Fitting a nanobody to a DUF4402 protein

An aspartate on a beta strand, its negative charge set among small and hydrophobic neighbours, marks this site on a DUF4402 domain-containing protein from Alphaproteobacteria. All structures and binding effects described here were predicted by computer, not measured.

Target sequence: MTIFSTMRRAGIPVLACLLALPALADEPGGLVTGSFGDQPLELTVAPELSGATIIGNYADASLLASQMEGDQGPVNLELTINGELPAPGEMALTITFARDMGRNWTGDQDSLTLTLEEFTPGDGIVALKGTLTGQVSGGPSSETRPVTFSFDTRLEELD

Starting nanobody: EVQLVESGGGLVQAGGSLRLSCAASGFFVRIRVMGWYRQAPGKQRVVVASIKPGGSTYYPDSVKGRFTISRDNAKNTVYLQMNSLKPEDTAVYYCAKINAAIREPDHWGQGTQVTVSS

In silico complex, binder last:
Amino acid sequence: MTIFSTMRRAGIPVLACLLALPALADEPGGLVTGSFGDQPLELTVAPELSGATIIGNYADASLLASQMEGDQGPVNLELTINGELPAPGEMALTITFARDMGRNWTGDQDSLTLTLEEFTPGDGIVALKGTLTGQVSGGPSSETRPVTFSFDTRLEELD
Amino acid sequence: EVQLVESGGGLVQAGGSLRLSCAASGFFVRIRVMGWYRQAPGKQRVVVASIKPGGSTYYPDSVKGRFTISRDNAKNTVYLQMNSLKPEDTAVYYCAKINAAIREPDHWGQGTQVTVSS
């Protein structure tokens, strides 16, 4: 899906059209990159399942990103952030590997540190940039794994 | 702290209507996948409606055309309009915040009883 036609339309391969730069700069999307343990990940935002809002100084964002190909199959990541800017106090991270159904890896502000570089509304988009580091827990024995992610995303501003 | 509080359940005759409400706190419903689930006695909890941040909705065939999920972002509330109710719709109805990565709820309300008499 993504880009070929996509300027919000469905069903066509995206390869040659990725250079339509100015229009894409105003579109929701972006990347979440980093590592889950030793595994590098590069996940692409799913715009229709993501969004952000700011009311006064209170920010709330929910972001879904996915990596569709990789050695371990598709990976999905949900990050939620809420609280007063510039340092929202609550967050939750969920990472799921499709081939490990029933195994979720989660963390929140007790095990993760969020550093926001940007949480900026404009033109119906919230620019959301920052880093997230710490530990997530999962697996049958409540194992832990270190994570480090950078995110450079643009989310639809939902009023 | 995420909280979800359902209301609007009750007793109604077959063919009737009810509107359920789910007041949310600790997050904004406008930017979450939200759902309504129901659990009949002795059965598993199943989805009956969901709504995505962009407004897209989902309904299983058993309720499609009769149930409508909506939200009021100013009140931070999700609704389930239930029309043409049948005795088999009798259940406890739960509001849920759905974790999009796992495609399953991660927070639930306490539920509200709906009873449809024949």
């Amino acid at each position: 899906m993504t880009i070929f036609s996509t300027m919000r339309r469905a069903g066509i391969p995206v390869l040659a059209c990725l250079l339509a730069l100015p229009a894409l700069a105003d579109e929701p999307g972006g990347l979440v990159t980093g590592s889950f343990g030793d595994q590098p990940l590069e996940l692409t935002v799913a715009p229709e399942l993501s969004g952000a809002t700011i009311i006064g100084n209170y920010a709330d964002a929910s972001l879904l990103a996915s990596q569709m190909e990789g050695d371990q199959g598709p990976v999905n990541l949900e990050l939620t952030i809420n609280g007063e800017l510039p340092a929202p106090g609550e967050m939750a991270l969920t990472i799921t590997f499709a081939r490990d159904m029933g195994r979720n890896w989660t963390g929140d502000q007790d095990s993760l540190t969020l550093t926001l570089e940007e949480f900026t509304p404009g033109d119906g988009i919230v620019a959301l940039k920052g880093t997230l580091t710490g530990q997530v827990s999962g697996g049958p024995s409540s194992e832990t794994r270190p994570v480090t992610f950078s995110f450079d995303t643009r989310l639809e501003e939902l009023d | 702290e995420v909280q979800l509080v359902e209301s609007g359940g009750g007793l109604v005759q077959a063919g009737g209507s009810l509107r359920l409400s789910c007041a949310a706190s600790g997050f904004f419903v406008r930017i979450r996948v939200m759902g309504w689930y129901r659990q009949a006695p002795g059965k598993q909890r199943v989805v009956v409606a969901s709504i995505k941040p962009g407004g897209s909705t989902y309904y299983p065939d058993s309720v499609k055309g009769r149930f409508t999920i909506s939200r009021d972002n100013a009140k931070n509330t999700v609704y389930l309009q239930m029309n043409s109710l049948k005795p088999e719709d009798t259940a406890v109805y739960y509001c849920a915040k759905i974790n999009a990565a796992i495609r399953e709820p991660d927070h639930w309300g306490q539920g509200t009883q709906v009873t449809v008499s024949s």

Numbering is sequential along each chain. That aspartate, the target's Asp60, met the nanobody's first binding loop, CDR1, forming a salt bridge with Arg32 and lying against Phe28 and Ile31. CDR2 rested on the target's Leu49, while CDR3 covered the strands carrying Glu78 and Thr94.

Arginine in place of Phe27 and methionine in place of Arg30, both in CDR1, decreased predicted affinity sharply. Phe27 had only grazed the target's Asp60, whereas Arg30 had hydrogen-bonded to the target's Leu158 backbone and lain against Asp159. No reliable pose emerged. Losing a positive charge beside that acidic tail may have hurt, but either mutation could be responsible.

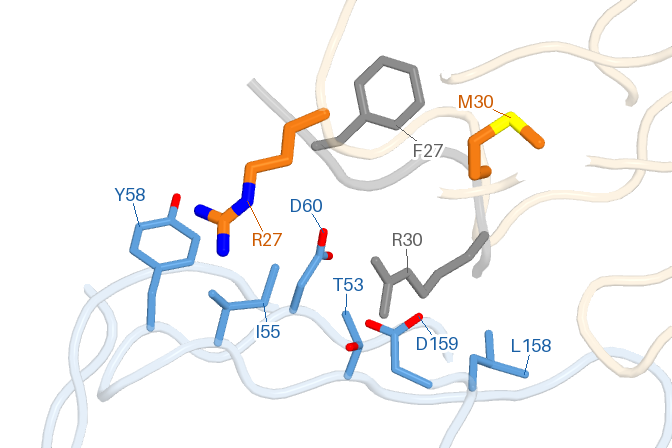
Arg27 and Met30 near target Asp60, Leu158 and Asp159, with old side chains gray, new ones orange and target residues blue. In every panel, a dashed line is a polar contact in that particular model; only those that persist from model to model count as bonds in the text.

With glutamate in place of Asn99 in CDR3, computed binding went down steeply. The asparagine had hydrogen-bonded to the target's Glu78 and Thr94, and the variant could not be placed confidently. Glutamate lacks the amide's hydrogen-bond donor and probably repelled Glu78.

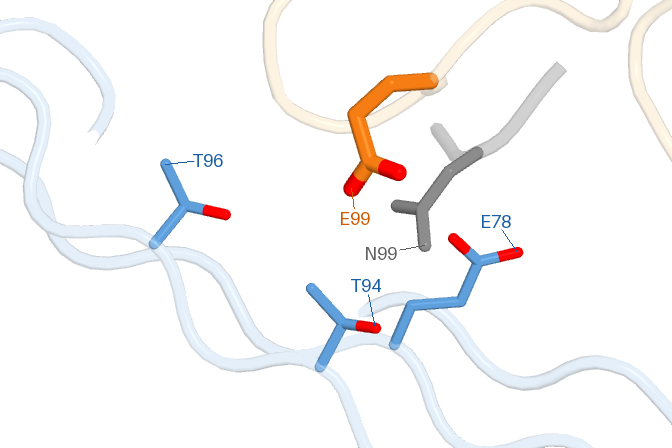
Glutamate replacing Asn99, with target Glu78, Thr94 and Thr96.

Isoleucine in place of Phe28 and leucine in place of Ile31 left predicted affinity about level. The pose changed, however. Residue 28 moved from the target's Thr53, Ile55, Tyr58 and Asp60 to Ser62 and Leu158, while residue 31 shifted toward Leu49. The starting design remained the current lead.

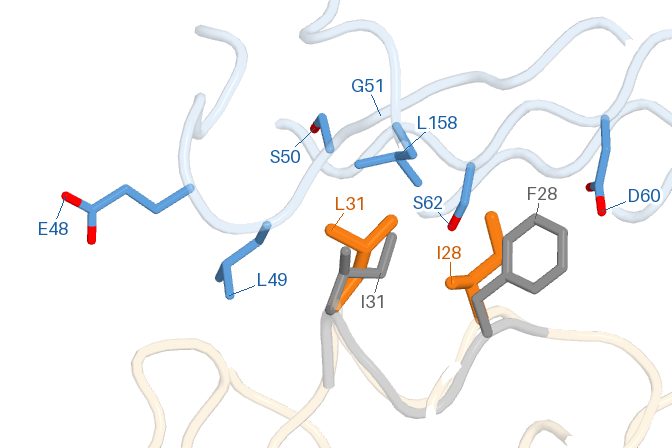
Ile28 and Leu31 near target Leu49, Ser62 and Leu158, with the old binder overlaid on the new pose.

Valine in place of Ile31 and leucine in place of Ala100 increased predicted affinity greatly. The shorter Val31 stayed against the target's Ala52 and Asp60, trading Ala61 for Thr53. In CDR3, Leu100 kept the contact with target Leu64 and the backbone hydrogen bond to Glu78, and also reached Leu49, plausibly burying more hydrophobic surface. Neither mutation was tested alone, and both were carried forward.

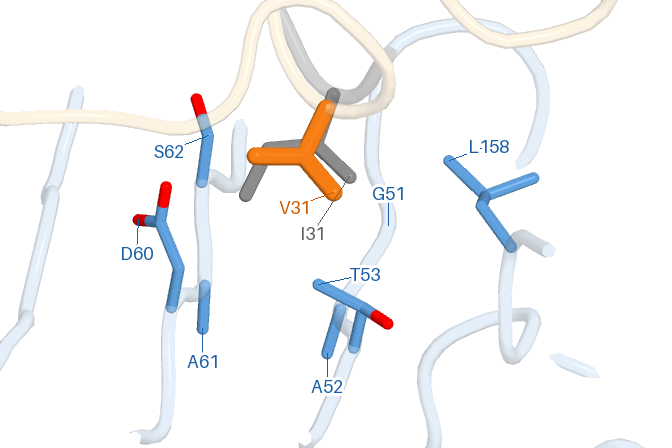
Valine replacing Ile31, with target Ala52, Thr53 and Asp60.

Aspartate in place of Val31 sent computed binding far down, leaving no dependable pose. Valine had nestled against the target's Asp60 and Leu158, so an acid there would probably face both charge repulsion and partial burial.

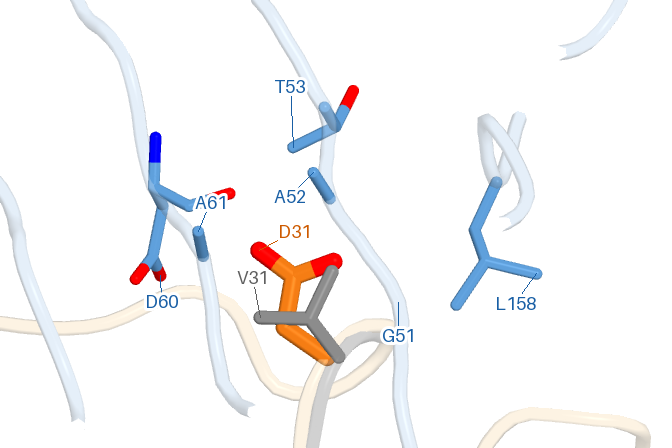
Asp31 overlaid on the earlier pose, near target Asp60 and Leu158.

Glutamate in place of the nanobody's Tyr58, in CDR2, increased predicted affinity. Neither side chain touched the target consistently, so the contacts do not explain the gain. This variant became the current lead.

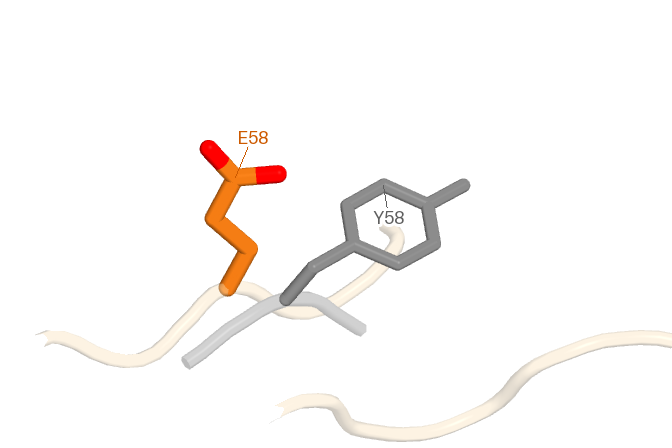
Glutamate replacing nanobody Tyr58, with no target residue close enough to draw.

Asparagine in place of Arg32 and glutamate in place of Pro53 decreased predicted affinity heavily, with no convincing pose. Asparagine could not preserve the salt bridge to the target's Asp60, and CDR2's Pro53 had sat near the target's Glu48. Both changes plausibly worsened the charge match.

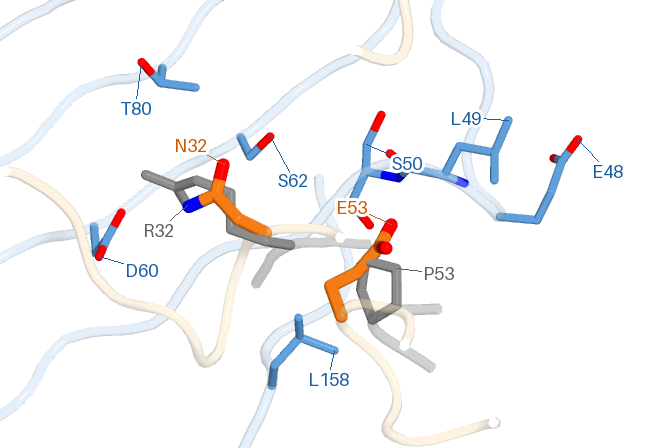
Asn32 and Glu53, with target Glu48, Leu49 and Asp60.

With methionine in place of Pro53 and glycine in place of Arg103, computed binding went up. Proline had only brushed the target's Leu49, Ser50 and Leu158, whereas the longer methionine settled against them. Residue 103, in CDR3, made no lasting contact either way. Hydrophobic packing is a plausible explanation, though the effects were not separated. Both mutations joined the current lead.

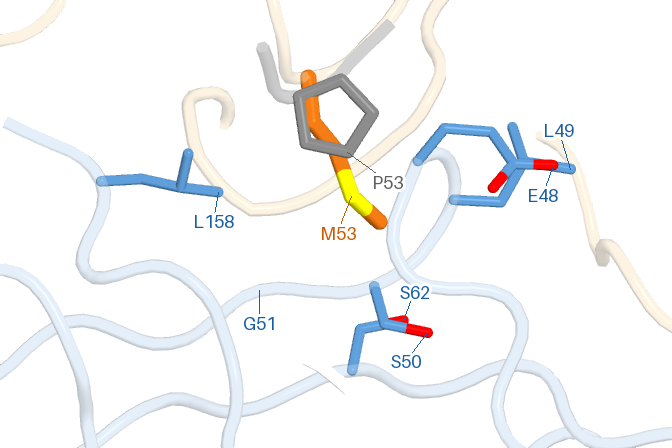
Methionine replacing Pro53, with target Leu49, Ser50 and Leu158.

Serine in place of Asn99 and asparagine in place of Ala101 brought a large decrease in predicted affinity. Serine still hydrogen-bonded to the target's Glu78 but lost Thr94. Asn101 added hydrogen bonds, including to the target's backbone at Asn76 and Thr94, yet these may not have repaid the cost of burying a larger polar group.

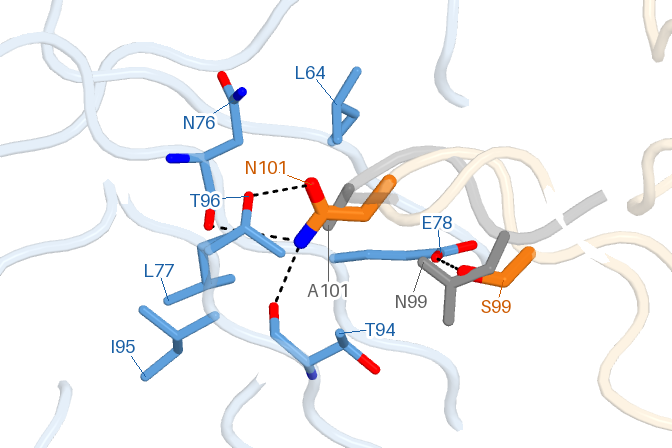
Ser99 and Asn101, with target Asn76, Glu78, Thr94 and Thr96.

Threonine in place of Ala101 drove computed binding down sharply. Alanine had fitted against the target's Asn76, Leu77, Glu78 and Thr94, its backbone hydrogen-bonded to Thr96. Threonine lost that bond and the Thr94 contact, suggesting too little room for a branched side chain.

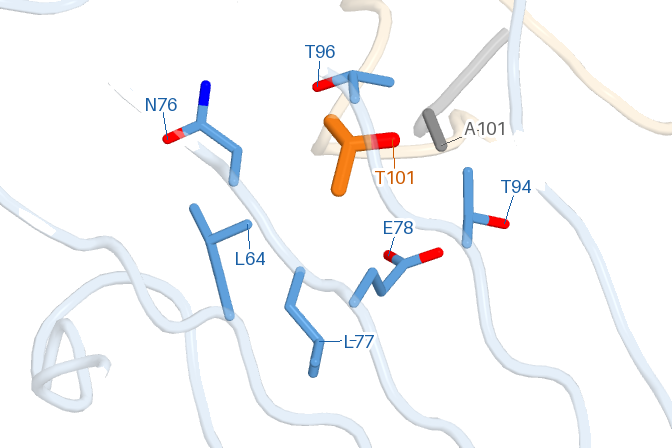
Threonine replacing Ala101, with target Asn76, Leu77, Glu78 and Thr96.

With tyrosine in place of Val31, predicted affinity decreased greatly. Tyrosine hydrogen-bonded to the target's Thr53 and Leu158 backbone but gave up valine's contacts with Ala52, Asp60, Ala61 and Ser62. The ring was probably too bulky to lie close to the strands.

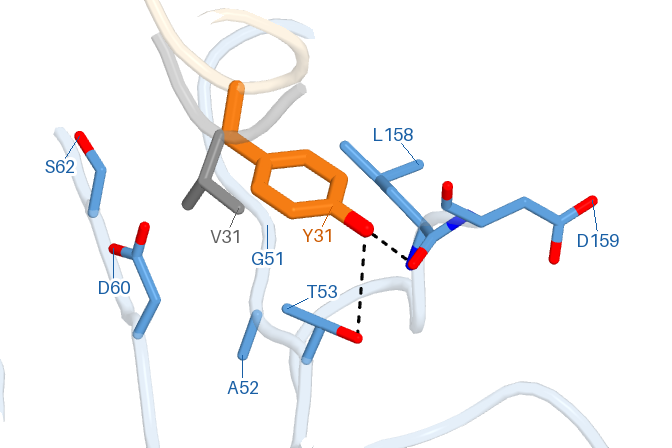
Tyrosine replacing Val31, with target Thr53, Asp60 and Leu158.

Valine in place of Phe28 and tyrosine in place of Arg32 took computed binding far down. Valine touched the same target residues as phenylalanine, though with less surface to offer. Tyrosine replaced the salt bridge to target Asp60 with a hydrogen bond. The lost charge may have mattered, but the pairing leaves that open.

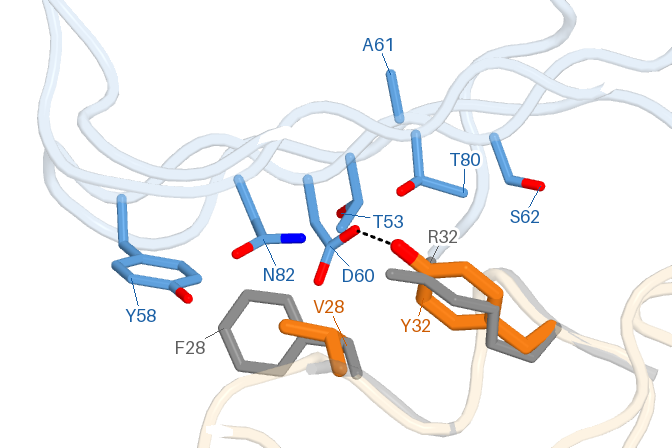
Val28 and Tyr32, with target Thr53, Tyr58, Asp60 and Thr80.

Arginine in place of Gly54, in CDR2, increased predicted affinity. Glycine had made no stable contact. Arginine formed a salt bridge with the target's Glu156 and hydrogen-bonded to its backbone at Pro47, Glu48 and Ser50. A long, positive side chain apparently suited this acidic edge and its loop carbonyls, and the mutation was kept.

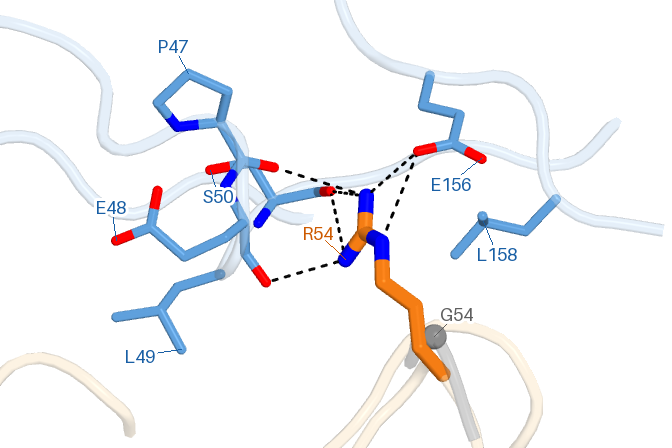
Arginine replacing Gly54, with target Pro47, Glu48, Ser50 and Glu156.

Methionine in place of Phe28 left computed binding essentially unchanged. It lost the target's Ile55 but retained Thr53, Tyr58 and the backbone hydrogen bond to Asp60, suggesting that a flexible hydrophobic chain could stand in for the ring. The current lead kept phenylalanine.

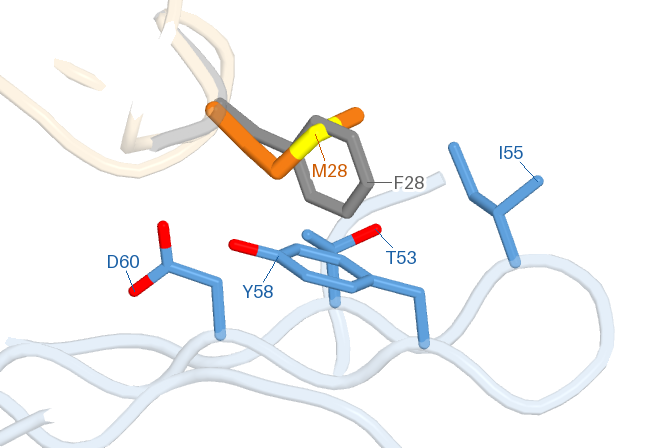
Methionine replacing Phe28, with target Thr53, Ile55, Tyr58 and Asp60.

Leucine in place of Phe27 and isoleucine in place of Val31 decreased predicted affinity steeply, and no trustworthy pose remained. Phe27 had only skimmed the target's Asp60 and Asn82, but may have supported CDR1's shape. Isoleucine may have crowded valine's spot, although the starting design had accommodated it.

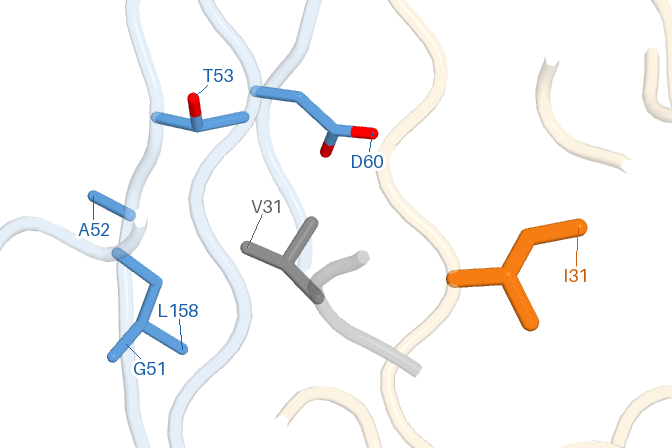
Ile31 overlaid on the earlier pose, near target Ala52, Thr53 and Asp60.

With tryptophan in place of Arg32 and glycine in place of Ala101, computed binding went down a long way and the pose became uncertain. The variant removed both the charge paired with target Asp60 and the methyl group nestled by target Leu77. Either loss could have contributed.

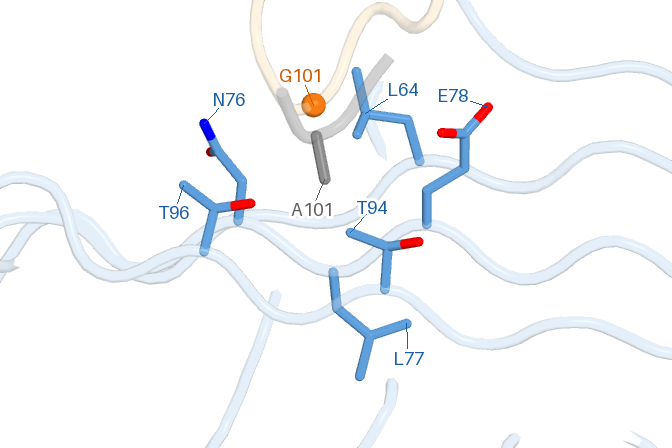
Glycine replacing Ala101, with target Asn76, Leu77, Glu78 and Thr94.

Methionine in place of Ile102, in CDR3, made little difference to predicted affinity. Both side chains lay against the target's Thr94 and Asn104, suggesting some freedom of shape there. The mutation was not kept.

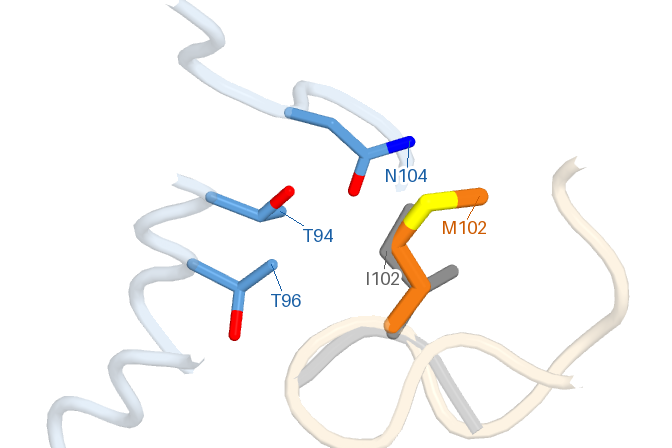
Methionine replacing Ile102, with target Thr94, Thr96 and Asn104.

The best-ranked design carried Val31, Met53, Arg54, Glu58, Leu100 and Gly103. Its predicted affinity was far above that of the starting nanobody, and its interface was modelled with confidence.

Final nanobody: EVQLVESGGGLVQAGGSLRLSCAASGFFVRVRVMGWYRQAPGKQRVVVASIKMRGSTEYPDSVKGRFTISRDNAKNTVYLQMNSLKPEDTAVYYCAKINLAIGEPDHWGQGTQVTVSS

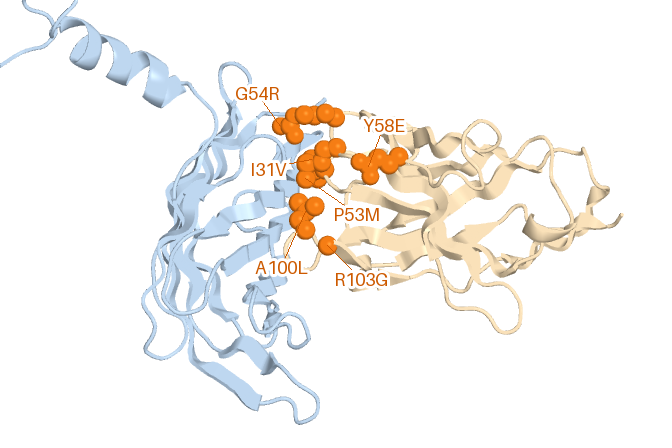
The final complex, with the target pale blue, the nanobody pale orange and side chains that differ from the start as orange spheres.

Against this target, the predictions favored close hydrophobic packing flanked by positive charges. In the nanobody's CDR1, that meant phenylalanine or methionine at 28, a compact valine at 31, Arg32 paired with target Asp60, and Arg30 by the acidic tail, although those arginines were only changed alongside other residues. In CDR2, it meant methionine at 53 against the target's leucines and arginine at 54 reaching target Glu156, with glutamate at 58 helping for reasons unclear. In CDR3, the favored set was asparagine at 99 bridging target Glu78 and Thr94, leucine at 100, a small alanine at 101, and isoleucine or methionine at 102.

The predictions disfavored acids at nanobody positions 31 and 99, which faced the target's own acids, along with a bulky ring at 31 and larger polar side chains at 101. At those apparently tight spots, a snug fit seemed to count for more than extra hydrogen bonds.